The binder covers a patch on one face of the target, a (S)-ureidoglycine aminohydrolase cupin domain-containing protein from flowering plants (Mesangiospermae); the sequence shown may be only one domain of it. Most of the patch is β-strand, edged by short loops. It is rich in aromatic side chains and prolines, with a few charged groups and some exposed backbone between them. The binder is a 64-residue minibinder made of three helices. Its first two helices and the loop joining them face the target.

Target sequence: MTTTEKSGIKIVKNPPESKLTDLGVRSWPKWGCPPSKFPWTYSAKETCYLLKGKVKVYPEGSDEGVEIGAGDLVVFPKGMNCTWDVSETVDKHYNFE

Starting binder sequence: QYSPKVMEFIEYMDYSIQQQKSVERALRIAKQAIKIAEASGFSPDEIDFIKENAEDAIEEFLKQ

Backbone model:
Amino acid sequence: MTTTEKSGIKIVKNPPESKLTDLGVRSWPKWGCPPSKFPWTYSAKETCYLLKGKVKVYPEGSDEGVEIGAGDLVVFPKGMNCTWDVSETVDKHYNFE
Amino acid sequence: QYSPKVMEFIEYMDYSIQQQKSVERALRIAKQAIKIAEASGFSPDEIDFIKENAEDAIEEFLKQ
């Protein structure tokens, strides 16, 4: 299990199932989208777990993207404006605070 | 009849709307889907069709 933080985005790569169970991740609602590129604003802190996908997230004002993908547990801070660049179809569980 | 790209977008939009746990969240997802469509290079006619399908998806959600 690898934990990193970049541009305020926290990423846990391939968390153990016990961590997902403890958080209740698999009971959260799901969301998906095909390859696309779009702006996004987090009006609340979002935690999500990607079942499928490959995404590069560009926080506002940054040229360096943060790559997330299948098996990542990701936390986006409240108030973040970013651009999602989806290169592989996304399916994820998510929860807002 | 619309392109495969439009139909795929609608498929995932409908999927996402039906996966929500409340009407407030379903409506939020529908609004977000429209913003995504507007940023994704679809034509005005394609955007109108996507909006119609978002309305249909919300109506379906409410019937459950």

On the target, strand residues Trp31, Phe38, Trp40, Tyr94 and Phe96 supplied the aromatic surface, Pro29 and Pro34 lay in loops, and Lys30 and Asp91 carried opposite charges. In the starting model, binder helix 1 ran over Lys30 to Pro34, Thr89 and Asp91, while helix 2 covered Trp31, Phe38, Trp40 and Phe96.

Structures and rankings alike were computed, not measured in a binding experiment. Whether any of these designs really binds is unknown. Each trial was compared with the best design up to that point, called the working design.

## Trial 1: Tyr12Asn/Gln19Glu

Both substitutions fell in binder helix 1. Tyr12 rested against target residues Gly32, Cys33, Pro34 and Thr89, and Gln19 lay along target Lys30.

If Tyr12Asn/Gln19Glu is introduced into the binder, binding to the target is predicted to weaken greatly. The starting design remained the working design. The variant could not be placed on the target with confidence, so no new contacts could be read. Asparagine is much smaller than tyrosine and has no ring to cover the same surface, a likely contributor, though the pair does not show which change mattered more.

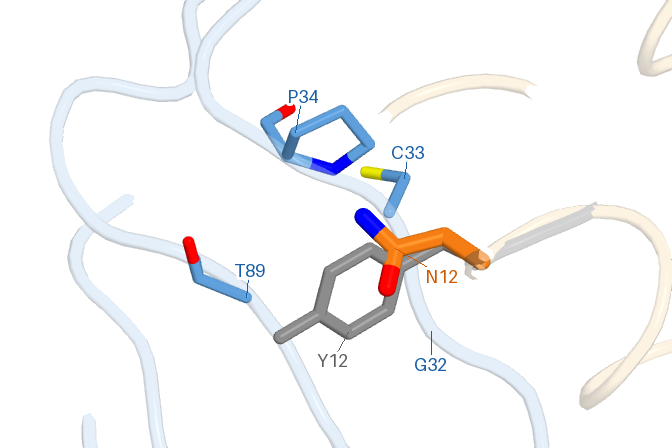
Close-up of Tyr12Asn laid onto the earlier pose, with the old side chain in gray, the new one in orange, and target Gly32, Cys33, Pro34 and Thr89 in blue. Each close-up shows one of several predicted models, with close polar atoms joined by dashes; the text counts only contacts that most of the models share.

## Trial 2: Tyr15Asp/Ile36Leu

Tyr15, in helix 1, hydrogen-bonded to target Lys30 and Asp91 and also lay against Asp91. Ile36, in helix 2, sat against target Phe38 and Trp40.

The predicted affinity conferred by Tyr15Asp/Ile36Leu trailed that of the working design by a wide margin, and neither change was kept. Again the model gave no dependable placement. An aspartate at position 15 would bring a second negative charge towards target Asp91, which probably hurt. The part played by Ile36Leu, a swap between similar greasy side chains, stayed unresolved.

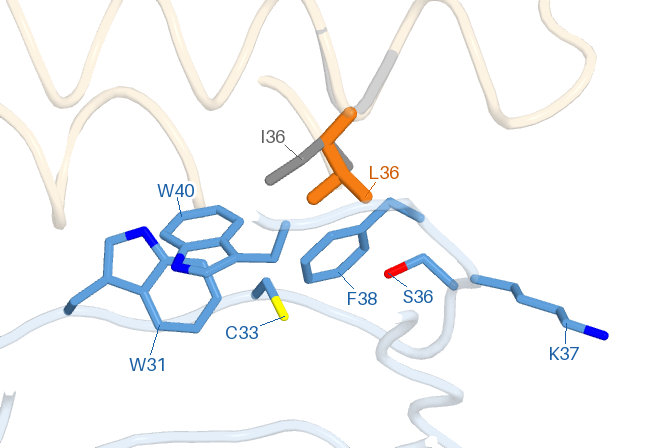
Close-up of Ile36Leu laid onto the earlier pose, beside target Trp31, Cys33, Ser36, Lys37, Phe38 and Trp40.

## Trial 3: Tyr12Trp/Lys21Leu

Tyr12 touched target Gly32, Cys33, Pro34 and Thr89. Lys21, in the loop after helix 1, hydrogen-bonded through its side chain to the backbone of target Ser27 and lay against Pro29.

The Tyr12Trp/Lys21Leu variant's engagement with the target was predicted to intensify clearly, and both substitutions were carried forward. Trp12 kept all four of the tyrosine's contacts and added Asp91. Leu21 stayed on Pro29 but gave up the hydrogen bond to Ser27, and binder Arg28 lost its contact with Phe96. The larger aromatic surface of tryptophan may have outweighed these losses, although the two changes were not tested apart.

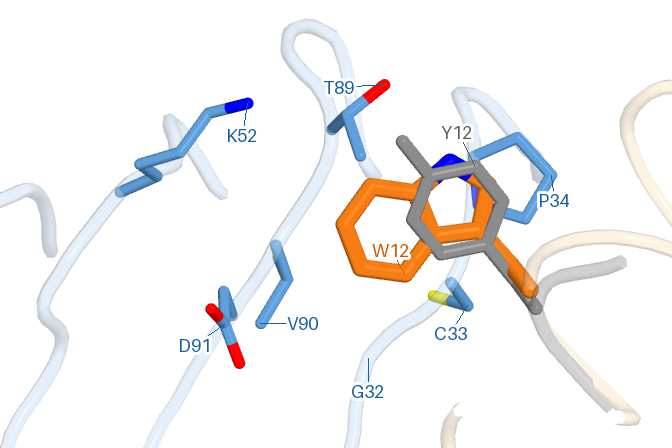
Close-up of Tyr12Trp, with target Gly32, Cys33, Pro34, Thr89 and Asp91 among the residues drawn.

## Trial 4: Phe9Lys/Ile36Val

Phe9, in helix 1, lay against target Pro34. Ile36 covered target Phe38 and Trp40.

Record for Phe9Lys/Ile36Val. Predicted outcome: a plain loss of affinity, with the working design unchanged. Lys9 only grazed Pro34, and Val36 held Phe38 but no longer reached Trp40. Both changes reduced greasy contact, one by adding charge and the other by trimming size, which probably explains the direction of the result but not each one's share.

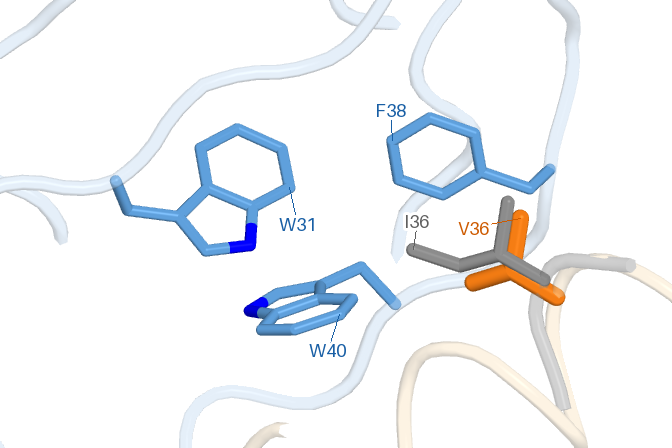
Close-up of Ile36Val, with target Trp31, Phe38 and Trp40.

## Trial 5: Phe9Leu/Tyr15Gln

Phe9 touched target Pro34. Tyr15 hydrogen-bonded to target Lys30 and Asp91, and lay against Asp91.

In terms of binding the target, Phe9Leu/Tyr15Gln presumably made the binder far inferior to the working design, which was retained. No reliable placement was predicted. Glutamine is polar but lacks the aromatic ring of tyrosine, a possible cause; this pair alone could not separate it from the change at position 9.

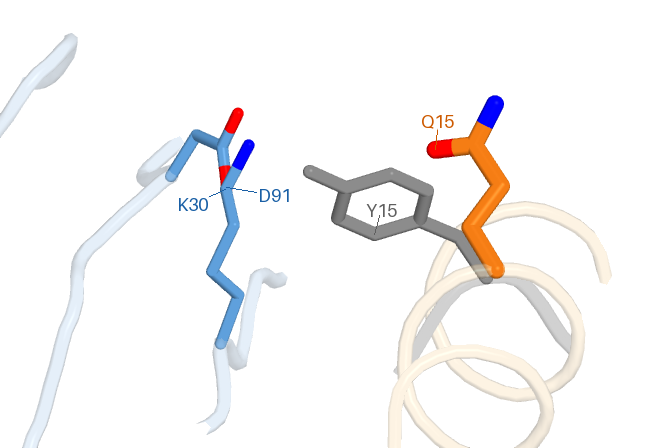
Close-up of Tyr15Gln laid onto the earlier pose, beside target Lys30 and Asp91.

## Trial 6: Phe9Leu

This trial made the helix 1 substitution by itself. Phe9 again started in contact with target Pro34.

If Phe9Leu alone is introduced into the binder, binding to the target is predicted to weaken greatly, so phenylalanine stayed. The placement was again unreliable. Leucine is also greasy, and losing one contact with Pro34 does not readily explain so large a drop. The result also meant that the failure of the previous pair could not be pinned on Tyr15Gln.

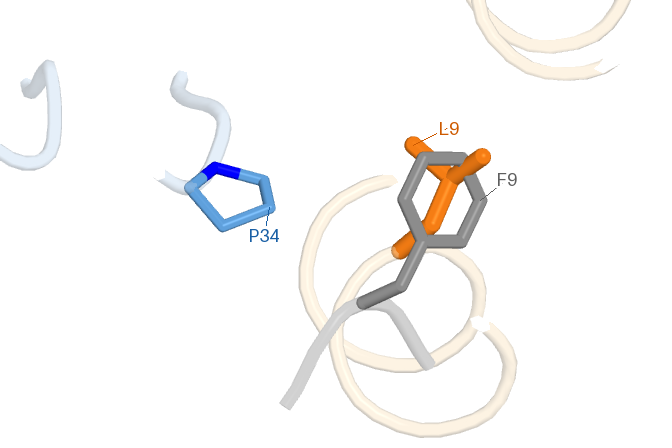
Close-up of Phe9Leu beside target Pro34.

## Trial 7: Gln19Thr/Ala39Tyr

Gln19, near the end of helix 1, lay along target Lys30. Ala39, at the end of helix 2, touched target Phe38.

The predicted affinity conferred by Gln19Thr/Ala39Tyr about equalled that of the working design, and neither substitution was adopted. Thr19 stayed on Lys30 and its side chain hydrogen-bonded to that residue's backbone, while Tyr39 kept Phe38 and reached Pro39. Binder Tyr15 also gained contact with Lys30, but Trp12 lost Cys33. The added contacts did not translate into a predicted gain, and the model does not show why.

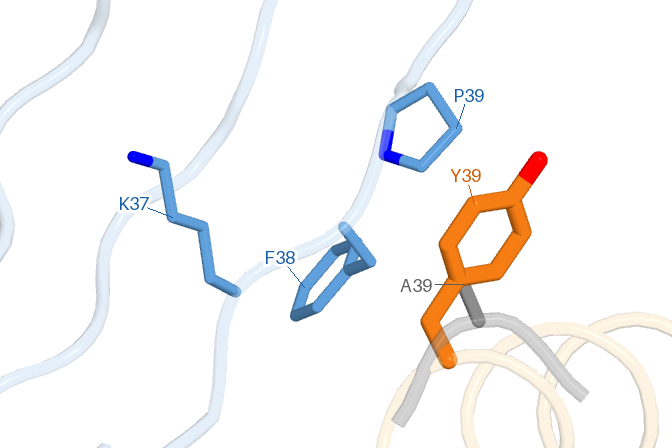
Close-up of Ala39Tyr, with target Lys37, Phe38 and Pro39.

## Trial 8: Gln20Lys/Leu21Ile

These neighbours sat in the loop between helices 1 and 2. Gln20 hydrogen-bonded through its side chain to the backbone of target Lys30 and also to Tyr94, which it lay against. Leu21 touched target Pro29.

The Gln20Lys/Leu21Ile variant's engagement with the target was predicted to fade sharply, and the working design stood. The binder settled in a different pose, with Lys20 against target Ser43 and Ile21 scarcely reaching Lys78. Replacing a neutral amide with a positive charge close to target Lys30 was probably unfavorable, though the effect of Leu21Ile was not isolated.

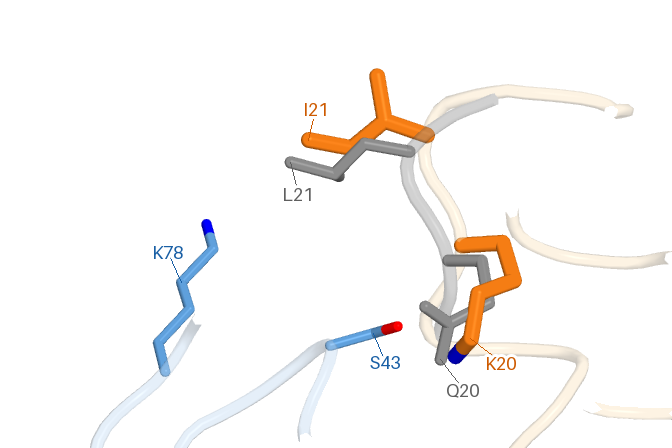
Close-up of Gln20Lys/Leu21Ile with the old binder laid onto the new pose, near target Ser43 and Lys78.

## Trial 9: Gln19Asn/Ala33His

Gln19 lay along target Lys30. Ala33, in helix 2, had no steady contact with the target.

Record for Gln19Asn/Ala33His. Predicted outcome: a plain gain of affinity, and both substitutions joined the working design. Asn19 remained on Lys30. His33 lay against target Trp31 and hydrogen-bonded through its side chain to the backbone of Gly32. Binder Tyr15 gained Lys30, and Ile36 gained Trp31. Histidine offered both a ring and a polar group where alanine had neither, which may account for much of the gain, but the pair was not split.

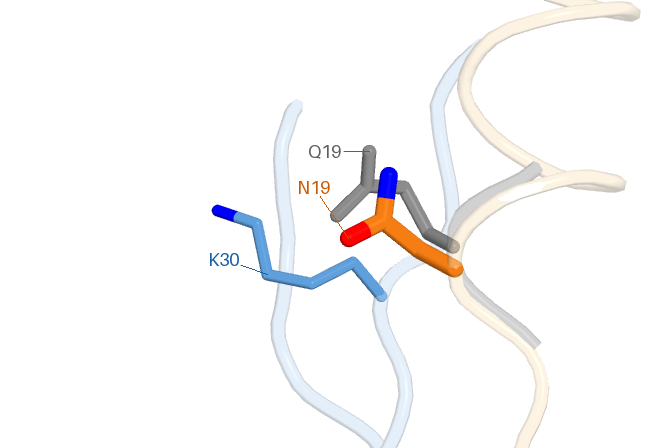
Close-up of Gln19Asn beside target Lys30.

## Trial 10: Ser40Asn

Ser40, in the loop after helix 2, only skimmed target Ser36.

In terms of binding the target, Ser40Asn presumably made the binder clearly superior to the working design, and it was carried forward. Asn40 settled against Ser36 and its side chain hydrogen-bonded to the backbone of target Lys37. Elsewhere, Ile36 gained Cys33 but lost Trp40, Trp12 lost Cys33, and Ala39 lost Phe38. The longer, polar amide probably suited this exposed backbone better than the short serine.

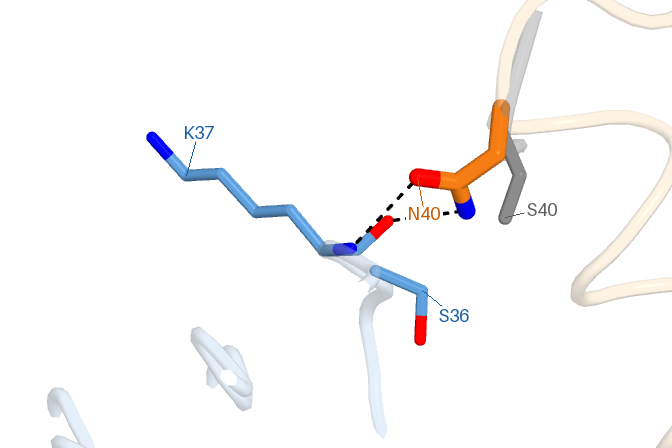
Close-up of Ser40Asn, with target Ser36 and Lys37.

## Trial 11: His33Leu/Asn40Trp

His33 lay against target Trp31 and hydrogen-bonded to the backbone of Gly32. Asn40 touched target Ser36 and hydrogen-bonded to the backbone of Lys37.

If His33Leu/Asn40Trp is introduced into the binder, binding to the target is predicted to weaken greatly; His33 and Asn40 were retained. The model offered no trustworthy placement. Leucine's side chain cannot form hydrogen bonds, so the link to Gly32 would be lost, a likely part of the cause. The bulky tryptophan may also have contributed.

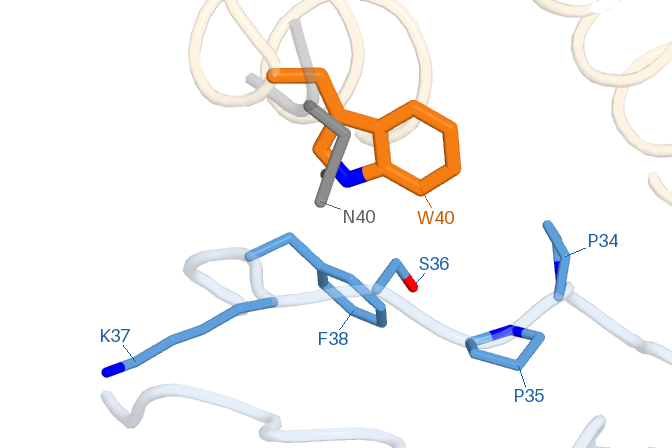
Close-up of Asn40Trp, with target Pro34, Pro35, Ser36, Lys37 and Phe38.

## Trial 12: Phe9Gln/Gln32Glu

Phe9 touched target Pro34, and Gln32, in helix 2, lay against target Trp40.

The predicted affinity conferred by Phe9Gln/Gln32Glu about equalled that of the working design, which was left as it was. Gln9 had only a marginal contact with Pro34. Glu32 kept Trp40 and added a hydrogen bond to Trp31. Trp12 regained Cys33 while Ile36 lost it. A weaker contact at position 9 may have been offset by the new bond at position 32.

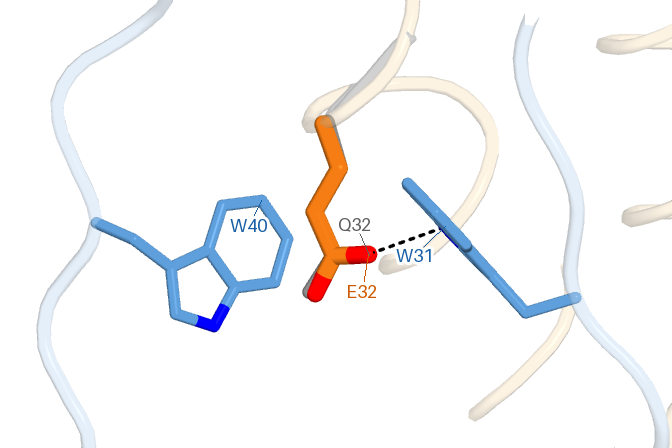
Close-up of Gln32Glu, with target Trp31 and Trp40.

## Trial 13: Phe9Leu

The substitution from trial 6 was repeated, now in a binder that carried Asn19, His33 and Asn40. Phe9 still rested on target Pro34.

The Phe9Leu variant's engagement with the target was predicted to remain about steady, and phenylalanine was kept. Leu9 held Pro34. Trp12 gained Cys33, Gln32 gained a hydrogen bond to Trp31, and Ala39 regained Phe38, while Ile36 lost Cys33. The same change had been predicted to be very damaging in the earlier background, so its effect depended on the surrounding design; the contacts do not show which neighbour made the difference.

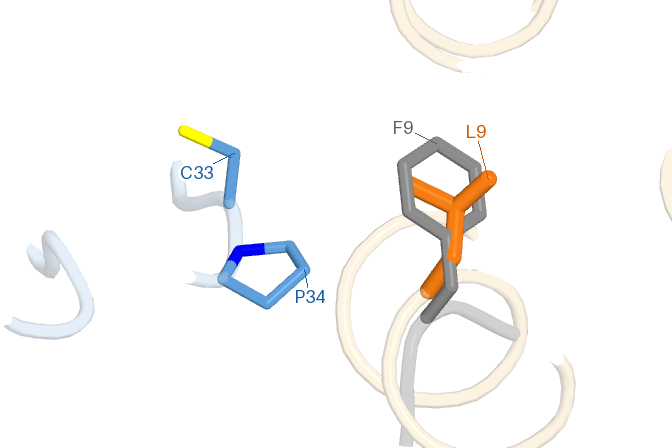
Close-up of Phe9Leu, with target Cys33 and Pro34.

## Trial 14: Glu8Trp/Gln20Tyr

Glu8, in helix 1, lay against target Pro34. Gln20 hydrogen-bonded to the backbone of target Lys30 and to Tyr94, and lay against Tyr94.

Record for Glu8Trp/Gln20Tyr. Predicted outcome: a large loss of affinity, with no change to the working design. The variant had no dependable placement. Tyrosine lacks the amide of Gln20, so those hydrogen bonds were probably disrupted, but the bulk added at position 8 could equally have been responsible.

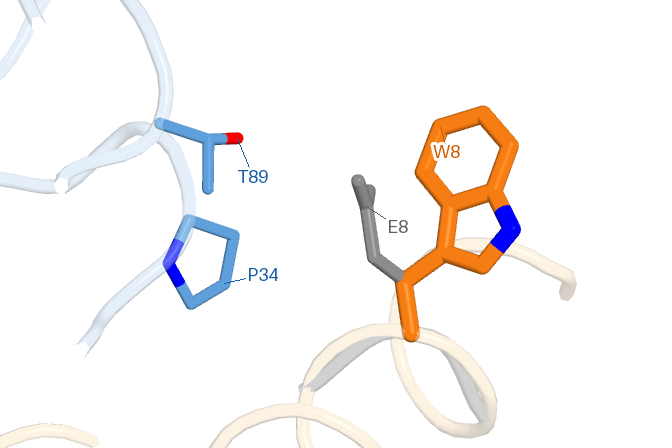
Close-up of Glu8Trp laid onto the earlier pose, beside target Pro34 and Thr89.

## Trial 15: Lys35Gln

Lys35, in helix 2, had no steady contact with the target.

In terms of binding the target, Lys35Gln presumably left the binder on par with the working design, and lysine stayed. Gln35 made no steady contact either, which fits the absence of a predicted effect.

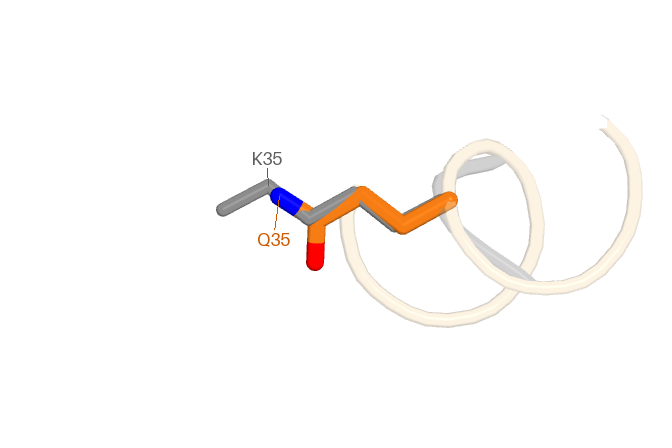
Close-up of Lys35Gln, with no target residue near enough to be drawn.

## Trial 16: Glu46Asp/Ile58Val

Both residues belonged to helix 3, and neither had a steady contact with the target.

If Glu46Asp/Ile58Val is introduced into the binder, binding to the target is predicted to stay about the same. The working design was kept. Both changes preserved the character of the side chain, and neither new residue touched the target steadily.

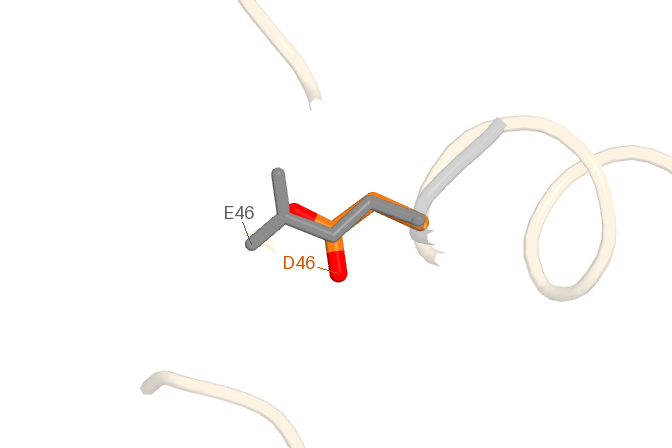
Close-up of Glu46Asp, with no target residue near enough to be drawn.

## Trial 17: Glu8Ser

Glu8 lay against target Pro34 near the start of the interface in helix 1.

The predicted affinity conferred by Glu8Ser trailed that of the working design by a wide margin, so glutamate was retained. Ser8 made only a fleeting contact with Pro34, as expected for a shorter side chain, and Ile36 lost Cys33. That second loss had also appeared in trials 12 and 13 without a predicted penalty, so the contacts only partly explain the size of the drop.

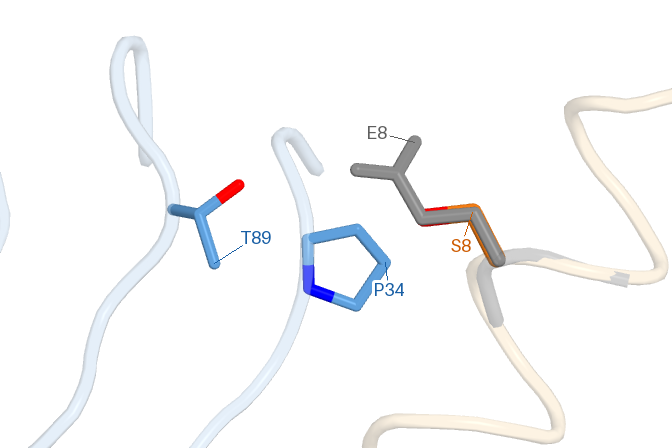
Close-up of Glu8Ser, with target Pro34 and Thr89.

## Final design

The best design was the one reached in trial 10. It differed from the start by Tyr12Trp, Gln19Asn, Lys21Leu, Ala33His and Ser40Asn, and was predicted to be far better than the starting binder, with a confidently modelled interface.

Final binder sequence: QYSPKVMEFIEWMDYSIQNQLSVERALRIAKQHIKIAEANGFSPDEIDFIKENAEDAIEEFLKQ

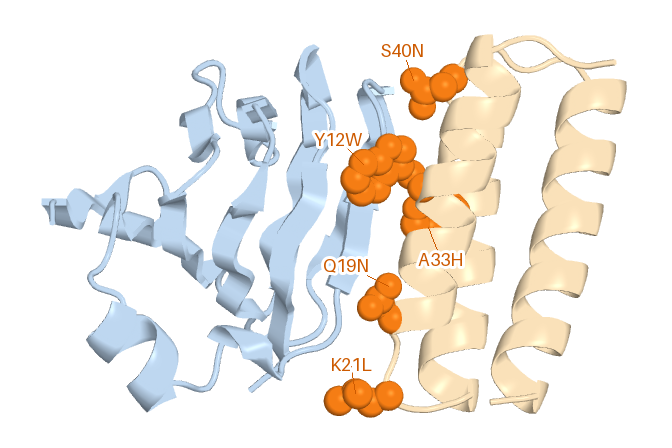
The whole final complex, with the target in pale blue, the binder in pale orange, and the side chains that differ from the start as orange spheres.

## What this target wants from a binder

The predictions favored a broad aromatic residue at binder position 12, where Trp12 covered target Gly32, Pro34, Thr89 and Asp91. They also favored keeping Tyr15, which bonded to Lys30 and Asp91; aspartate and glutamine there appeared only in failing pairs.

Where target backbone was exposed, polar side chains of the right size did well. Asn40 was the clearest case, since it was tested alone. His33 on Gly32 and Gln20 on Lys30 fit the same pattern, but their evidence came from paired changes. Position 19 accepted asparagine or threonine beside Lys30, while glutamate was seen only in a failing pair.

Greasy side chains suited Leu21 on Pro29 and Ile36 among Trp31, Cys33 and Phe38, again with the doubt that comes from paired tests. Glu8 was best left alone: serine by itself was predicted to be costly. Position 9 was tolerant only in the later background, and positions 35, 46 and 58, away from the target, offered little to gain.

The changes to avoid, on these predictions, are extra negative charge near Asp91, loss of the amide at position 20, and shortening position 8.